# A minibinder against ubiquitin-associated protein 1

A phenylalanine on a helix of ubiquitin-associated protein 1 marked the site, a largely helical surface where hydrophobic side chains lay among acidic ones. All structures and binding effects described here were inferred by computation, and none was observed in an experiment.

Target sequence: MVTPPNFSVSQVPNTPSCPQAYSELQTLSPSERQCVETVVNMGYPYECVLRAMKKKGENIEQILDYLFVHGQLCEKGFDPLLVEEALEMHQCSEEKMMEFLQLMSKFKEMGFELKDIKEVLLLHNNDQDNALEDLMARAGAS

Starting binder, 87 residues: PSKIEILEELMREFRNDESVKRRAIKYAKKNGLSVETVLRRIRRHIRKLYNFGKYLLEEKGKSIDEVIRILRRRYRRGTRMILGEYN

Predicted starting complex, target first:
Amino acid sequence: MVTPPNFSVSQVPNTPSCPQAYSELQTLSPSERQCVETVVNMGYPYECVLRAMKKKGENIEQILDYLFVHGQLCEKGFDPLLVEEALEMHQCSEEKMMEFLQLMSKFKEMGFELKDIKEVLLLHNNDQDNALEDLMARAGAS
Amino acid sequence: PSKIEILEELMREFRNDESVKRRAIKYAKKNGLSVETVLRRIRRHIRKLYNFGKYLLEEKGKSIDEVIRILRRRYRRGTRMILGEYN
């Protein structure tokens, strides 16, 4: 599992003592590097742009859309990791994405594990009562 | 007028959008935020739209008419997201 980047904070590069830590450059094709630089020059943090490009490809419009939605939801106080999960699961419907995000936040506060939360919300089509019932049954069975 | 001047005029139109201002006041009151906080989020969105518009004109060579259509669509969607209007 990939460790999430620092939320909304630009993490600038690589220590000079590790030229291969320019490995971000070595793992990116020239077109990918240019894409990242273009978006960073528009005022977005490097790590956020890199993560967005990995999810959306080299489509600038889709990268910007992802960054905007992610940033706005983090500013509203949602956990950046949960925001990433919600955007991944429901990219085509803002209503479904928000519903999913709000339920994940609620269940996470209740102490359930993210893996189980994602699974039951998908299985029960974001139905809170059925998902909670399932989560409680799973916790009792373990 | 030049393409950049047209783009700047569009951003001015967005900054003076009275409908969005009214909705921002309503959203701020409902959510316990200052109106200035909400308007600042909207202004930041507008600044990023300007940068994207320049990119579309200068690097992608899109026509000004197409850029205007793209930016109006993103402006509308973005202000709805900022103001919690997901339906």

That phenylalanine, target F68, initially met H45 from binder helix 3 and M81 and I82 from binder helix 4. Each step mutated the best binder so far, called the reference, and was compared with it. Mutations were carried forward only when the design ranked better.

## Helices 3 and 4 across the target face

Step 1 changed R to D at position 74, in helix 4, and the design ranked worse. The arginine had hydrogen-bonded to the backbone of target E61, whereas the mutant could not be placed reliably. Repulsion between aspartate and the target's E61 and D65 was a plausible cause.

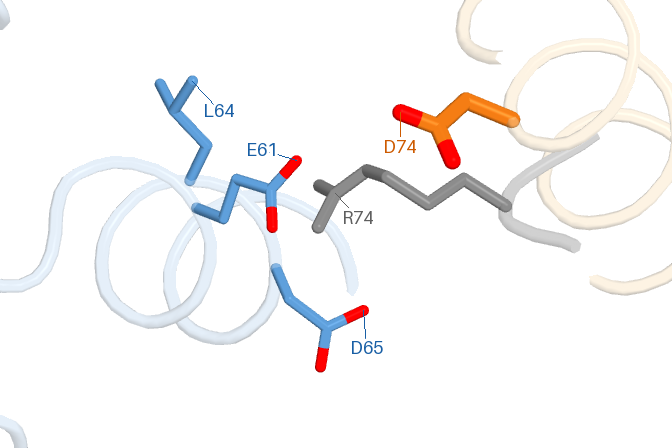
R to D at position 74, with the old side chain in gray, the new one in orange and target E61, L64 and D65 in blue. These views use one predicted model apiece and draw its polar contacts as dashes; the discussion ignores those that don't recur across predictions.

Step 2, I to V at position 82 in helix 4, weakened predicted binding. The isoleucine had rested against target F68 and Q72, its backbone hydrogen-bonded to target K76. Valine is one carbon smaller and may have underfilled that space, although no dependable pose emerged to show it.

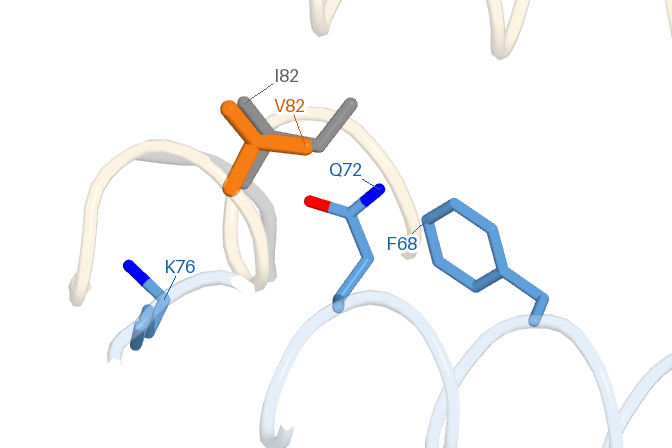
I to V at position 82, with target F68, Q72 and K76.

With K to V at position 48, in helix 3, step 3 ranked better and became the reference. Both side chains lay against target Y44, but compact, uncharged valine may have let the helix settle differently. Binder F52 gained contact with target M42 and I60, and binder R74 formed a salt bridge with target D65, while binder M81 lost touch with target V69.

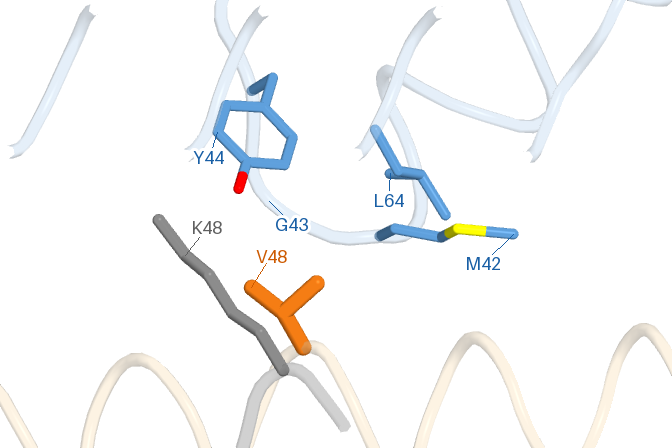
K to V at position 48, with target M42, G43, Y44 and L64.

Step 4 changed R to K at position 77, in helix 4, and ranked about the same. Although the arginine had paired with target D65 and E94 in the starting design, it had no consistent partner in this reference. Lysine kept the charge and likewise found none.

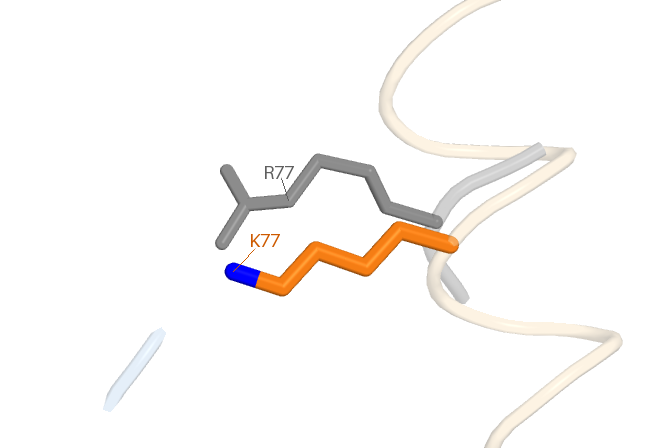
R to K at position 77, with no target residue near enough to draw.

Predicted binding was weaker after step 5, Y to M at position 55 in helix 3. The tyrosine had covered target T38, M42 and I60. Methionine kept the latter two but missed T38, suggesting that a broad ring suited this patch better than a narrow chain. Binder M81 regained target V69, evidently without compensating.

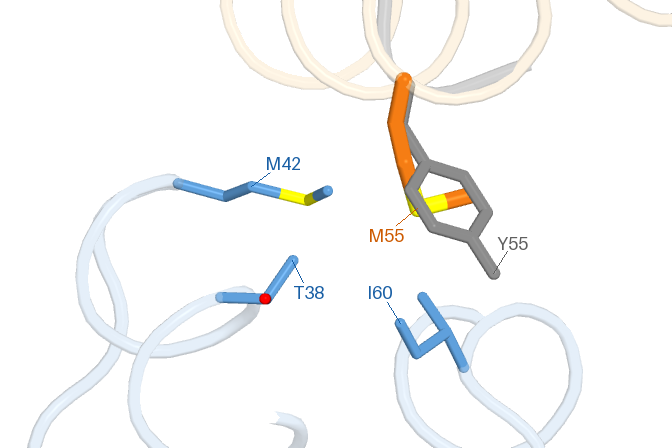
Y to M at position 55, with target T38, M42 and I60 and the old binder overlaid on the new pose.

Step 6 combined S to D at position 19 with V to R at position 48, and the ranking hardly moved. Position 19, in helix 2, had no lasting target contact in either form. Binder R48 still lay against target Y44 and added a hydrogen bond to the backbone of target G43, while binder M81 regained target V69. The cost of confining a long, charged side chain may have offset these gains. The reference kept its valine.

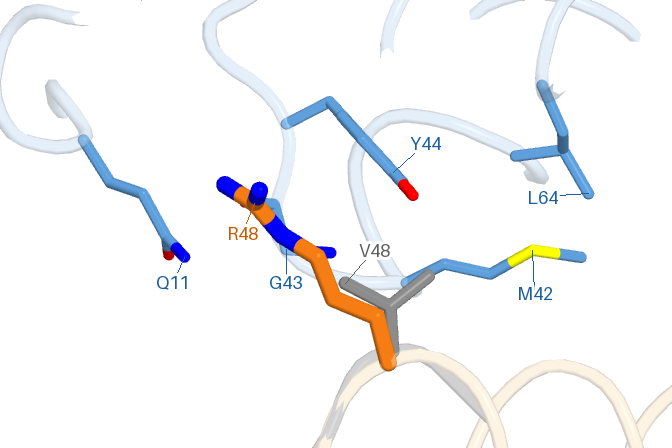
V to R at position 48, with target Q11, M42, G43, Y44 and L64.

## Around target E75 and K76

In step 7, R to K at position 41 in helix 3 ranked worse. Both residues formed a salt bridge with target E75, and binder M81 picked up target V69, so the contacts did not explain the decline. Arginine's broad guanidinium group may have offered better geometry for the carboxylate.

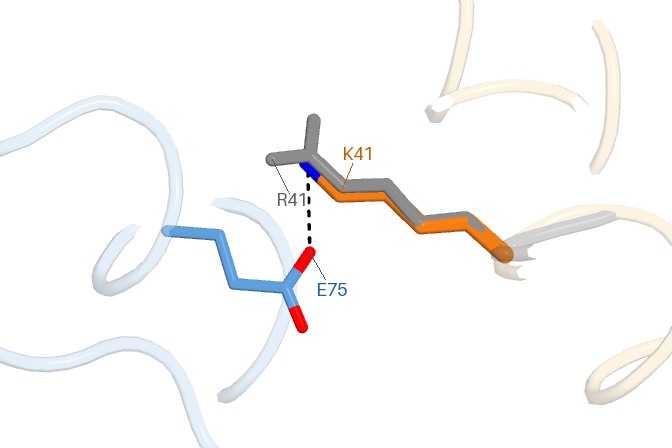
R to K at position 41, with target E75 and the old binder overlaid on the new pose.

Step 8 changed Y to R at position 27, in helix 2, and predicted binding was far weaker. The tyrosine had hydrogen-bonded to target K76, but arginine held no stable contact, and the backbone bond from binder I82 to that lysine also disappeared. A positive charge nearby may have pushed the lysine away from both partners.

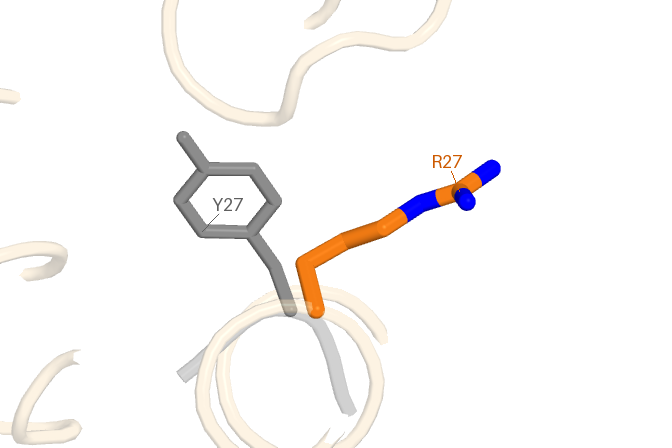
Y to R at position 27, with the old binder overlaid on the new pose and no target residue near enough to draw.

## Helix 3 and its neighbors

Step 9, L to E at position 49 in helix 3, strengthened predicted binding, and the mutation joined V48 in the reference. Neither residue consistently touched the target, so contacts offered no explanation. Glutamate might have interacted favorably with the binder's own many basic residues.

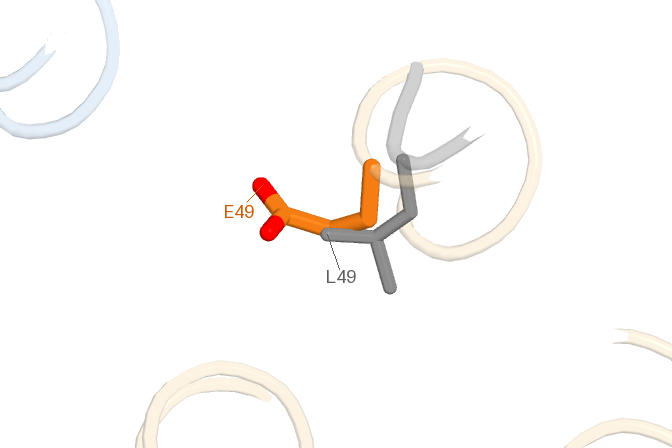
L to E at position 49, with no target residue near enough to draw.

Step 10 paired R to H at position 44 with R to N at position 73 and ranked roughly level with the reference. In helix 3, position 44 exchanged a salt bridge with target E75 for packing against target Y44. In helix 4, position 73 gave up a salt bridge with target E61. Either those bridges contributed little or the new packing made up for them.

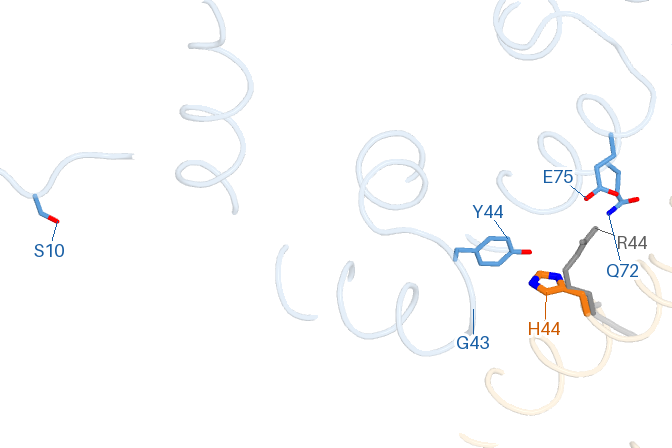
R to H at position 44, with target S10, G43, Y44, Q72 and E75.

## From target M42 past F68 to M98

Step 11 brought N to R at position 51 together with M to F at position 81; it ranked better, and both were carried forward. In helix 3, R51 preserved the asparagine's packing against target M42 and its hydrogen bond to that residue's backbone. In helix 4, M81 had touched target F68 and L73, while F81 also reached target V69, Q72, E94 and M97.

Elsewhere, binder R41 gained a hydrogen bond to the backbone of target E75, and target E94 gained packing from binder Y86 and a hydrogen bond from the backbone of binder N87. Fuller coverage of a mostly hydrophobic patch by the ring was an attractive explanation, but neither mutation was tested alone.

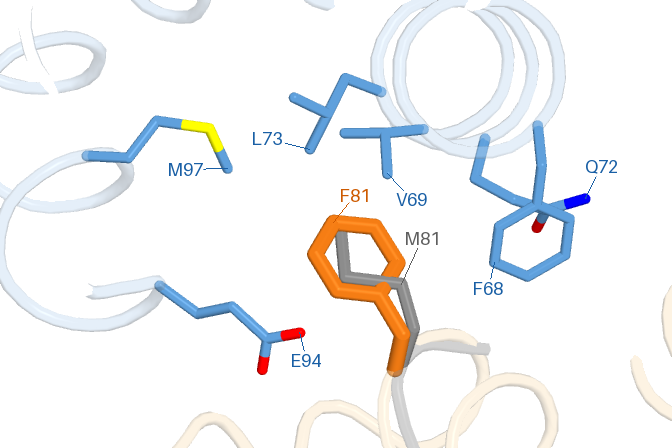
M to F at position 81, with target F68, V69, Q72, L73, E94 and M97.

After Y to W at position 86, in the binder's terminal loop, step 12 ranked worse. Tyrosine had lain against target E94 and M98, and tryptophan retained only M98. The backbone of binder N87 also lost its hydrogen bonds to target E94 and E95, as though the larger ring had displaced the tail.

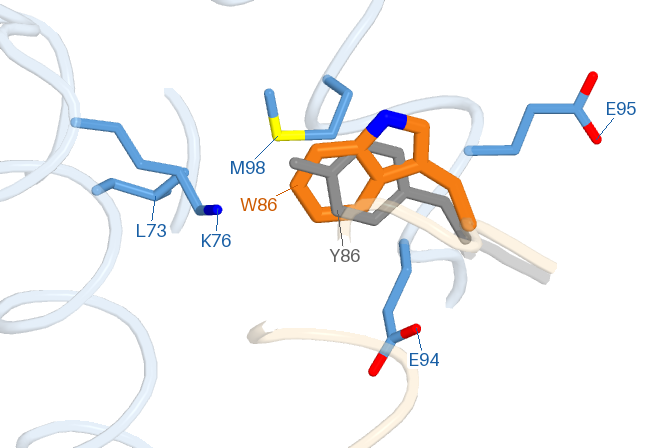
Y to W at position 86, with target L73, K76, E94, E95 and M98.

Step 13 combined F to V at position 52 with F to I at position 81 and ranked far worse. F52, in binder helix 3, had covered target M42, I60, E61 and L64, while binder F81 had occupied the patch beside target F68. The mutant's placement was too uncertain to interpret. Smaller, branched side chains probably left gaps, though the loss could not be divided between the mutations.

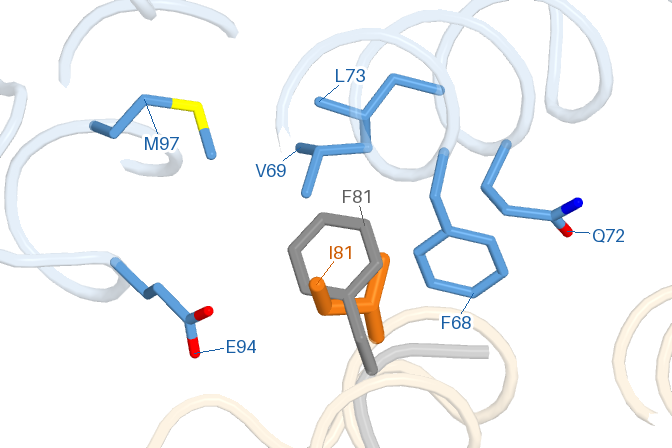
F to I at position 81, with target F68, V69, Q72, L73, E94 and M97.

Predicted binding was essentially unchanged by step 14, H to F at position 45 in helix 3. Either ring leaned on target F68, so a more hydrophobic side chain apparently added little here.

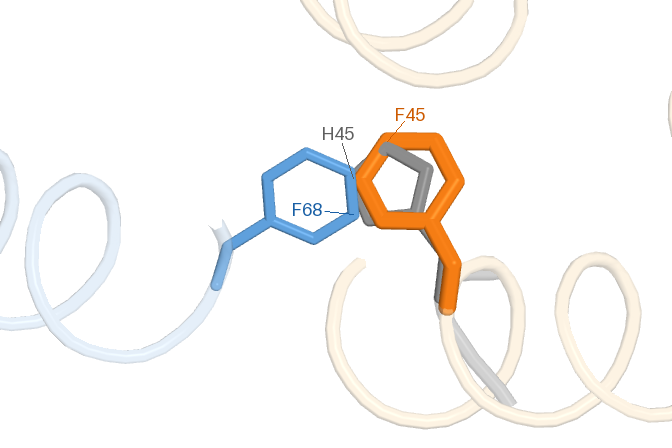
H to F at position 45, with target F68.

Step 15, R to N at position 44 with H to L at position 45, also ranked about the same. Asparagine dropped the salt bridge to target E75, while leucine maintained contact with target F68. Together with steps 10 and 14, this suggested that position 44 could do without its bridge and position 45 without a ring.

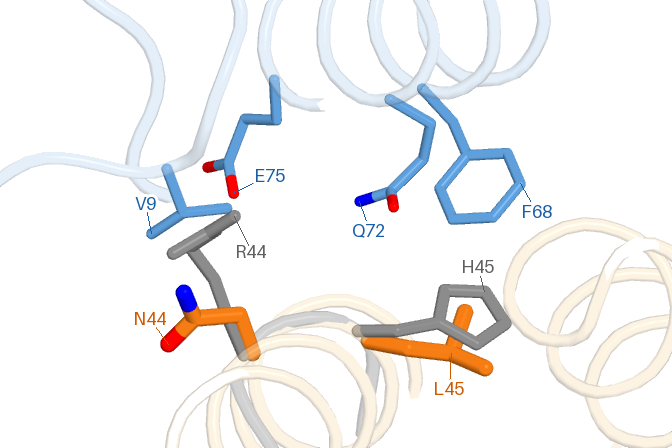
R to N at position 44 and H to L at position 45, with target V9, F68, Q72 and E75.

Step 16 changed Y to V at position 86 and gave weaker predicted binding. Valine lost the tyrosine's hold on target E94 and M98, and binder N87 again lost its backbone hydrogen bonds. Target K76 gained a bond to the backbone of binder F81 but lost the one to binder Y27. Since both a larger and a smaller residue ranked worse, tyrosine's particular shape seemed to help seat the tail.

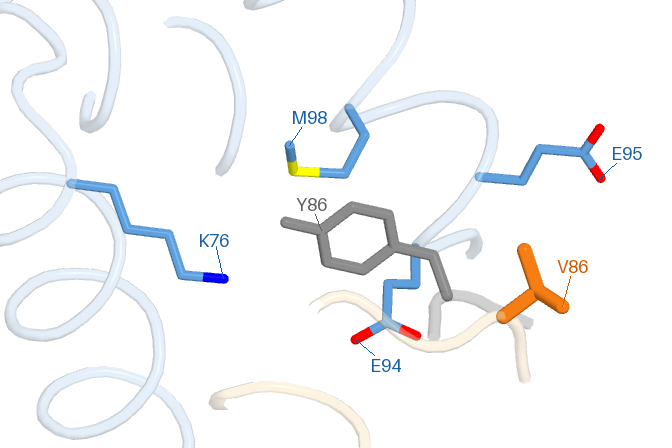
Y to V at position 86, with target K76, E94, E95 and M98.

## The interface as a whole

The best design was the reference from step 11, which ranked far better than the start and had a confidently predicted interface. It carried K to V at position 48, L to E at position 49, N to R at position 51 and M to F at position 81.

Final binder: PSKIEILEELMREFRNDESVKRRAIKYAKKNGLSVETVLRRIRRHIRVEYRFGKYLLEEKGKSIDEVIRILRRRYRRGTRFILGEYN

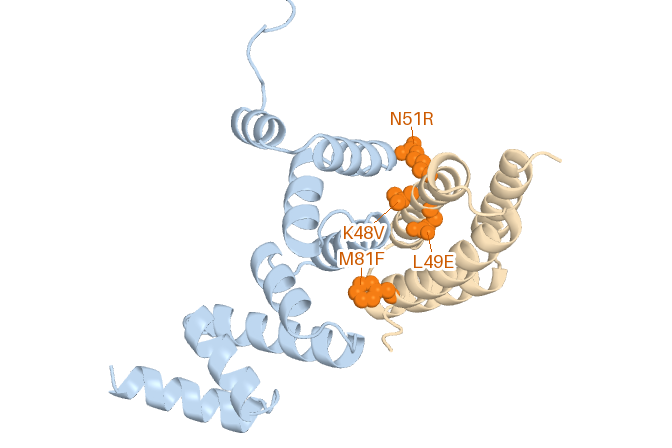
The final complex, with the target in pale blue, the binder in pale orange and side chains that differ from the start as orange spheres.

The predictions favored broad side chains over the target's hydrophobic patches: binder F52 and Y55 around target M42 and I60, and binder F81 and I82 around target F68, with F81 supported only by paired mutations. Valine or arginine at position 48 suited target Y44, and tyrosine at position 86 suited target E94 and M98. Among polar contacts, they favored tyrosine at position 27 for target K76, arginine at position 41 for target E75, and arginine at position 74 for target E61 and D65. Binder E49 helped without a direct contact, and positions 44, 45 and 77 tolerated the replacements tried.

They argued against an acid at position 74, arginine at position 27, lysine at position 41, tryptophan or valine at position 86, and smaller side chains over the hydrophobic patches.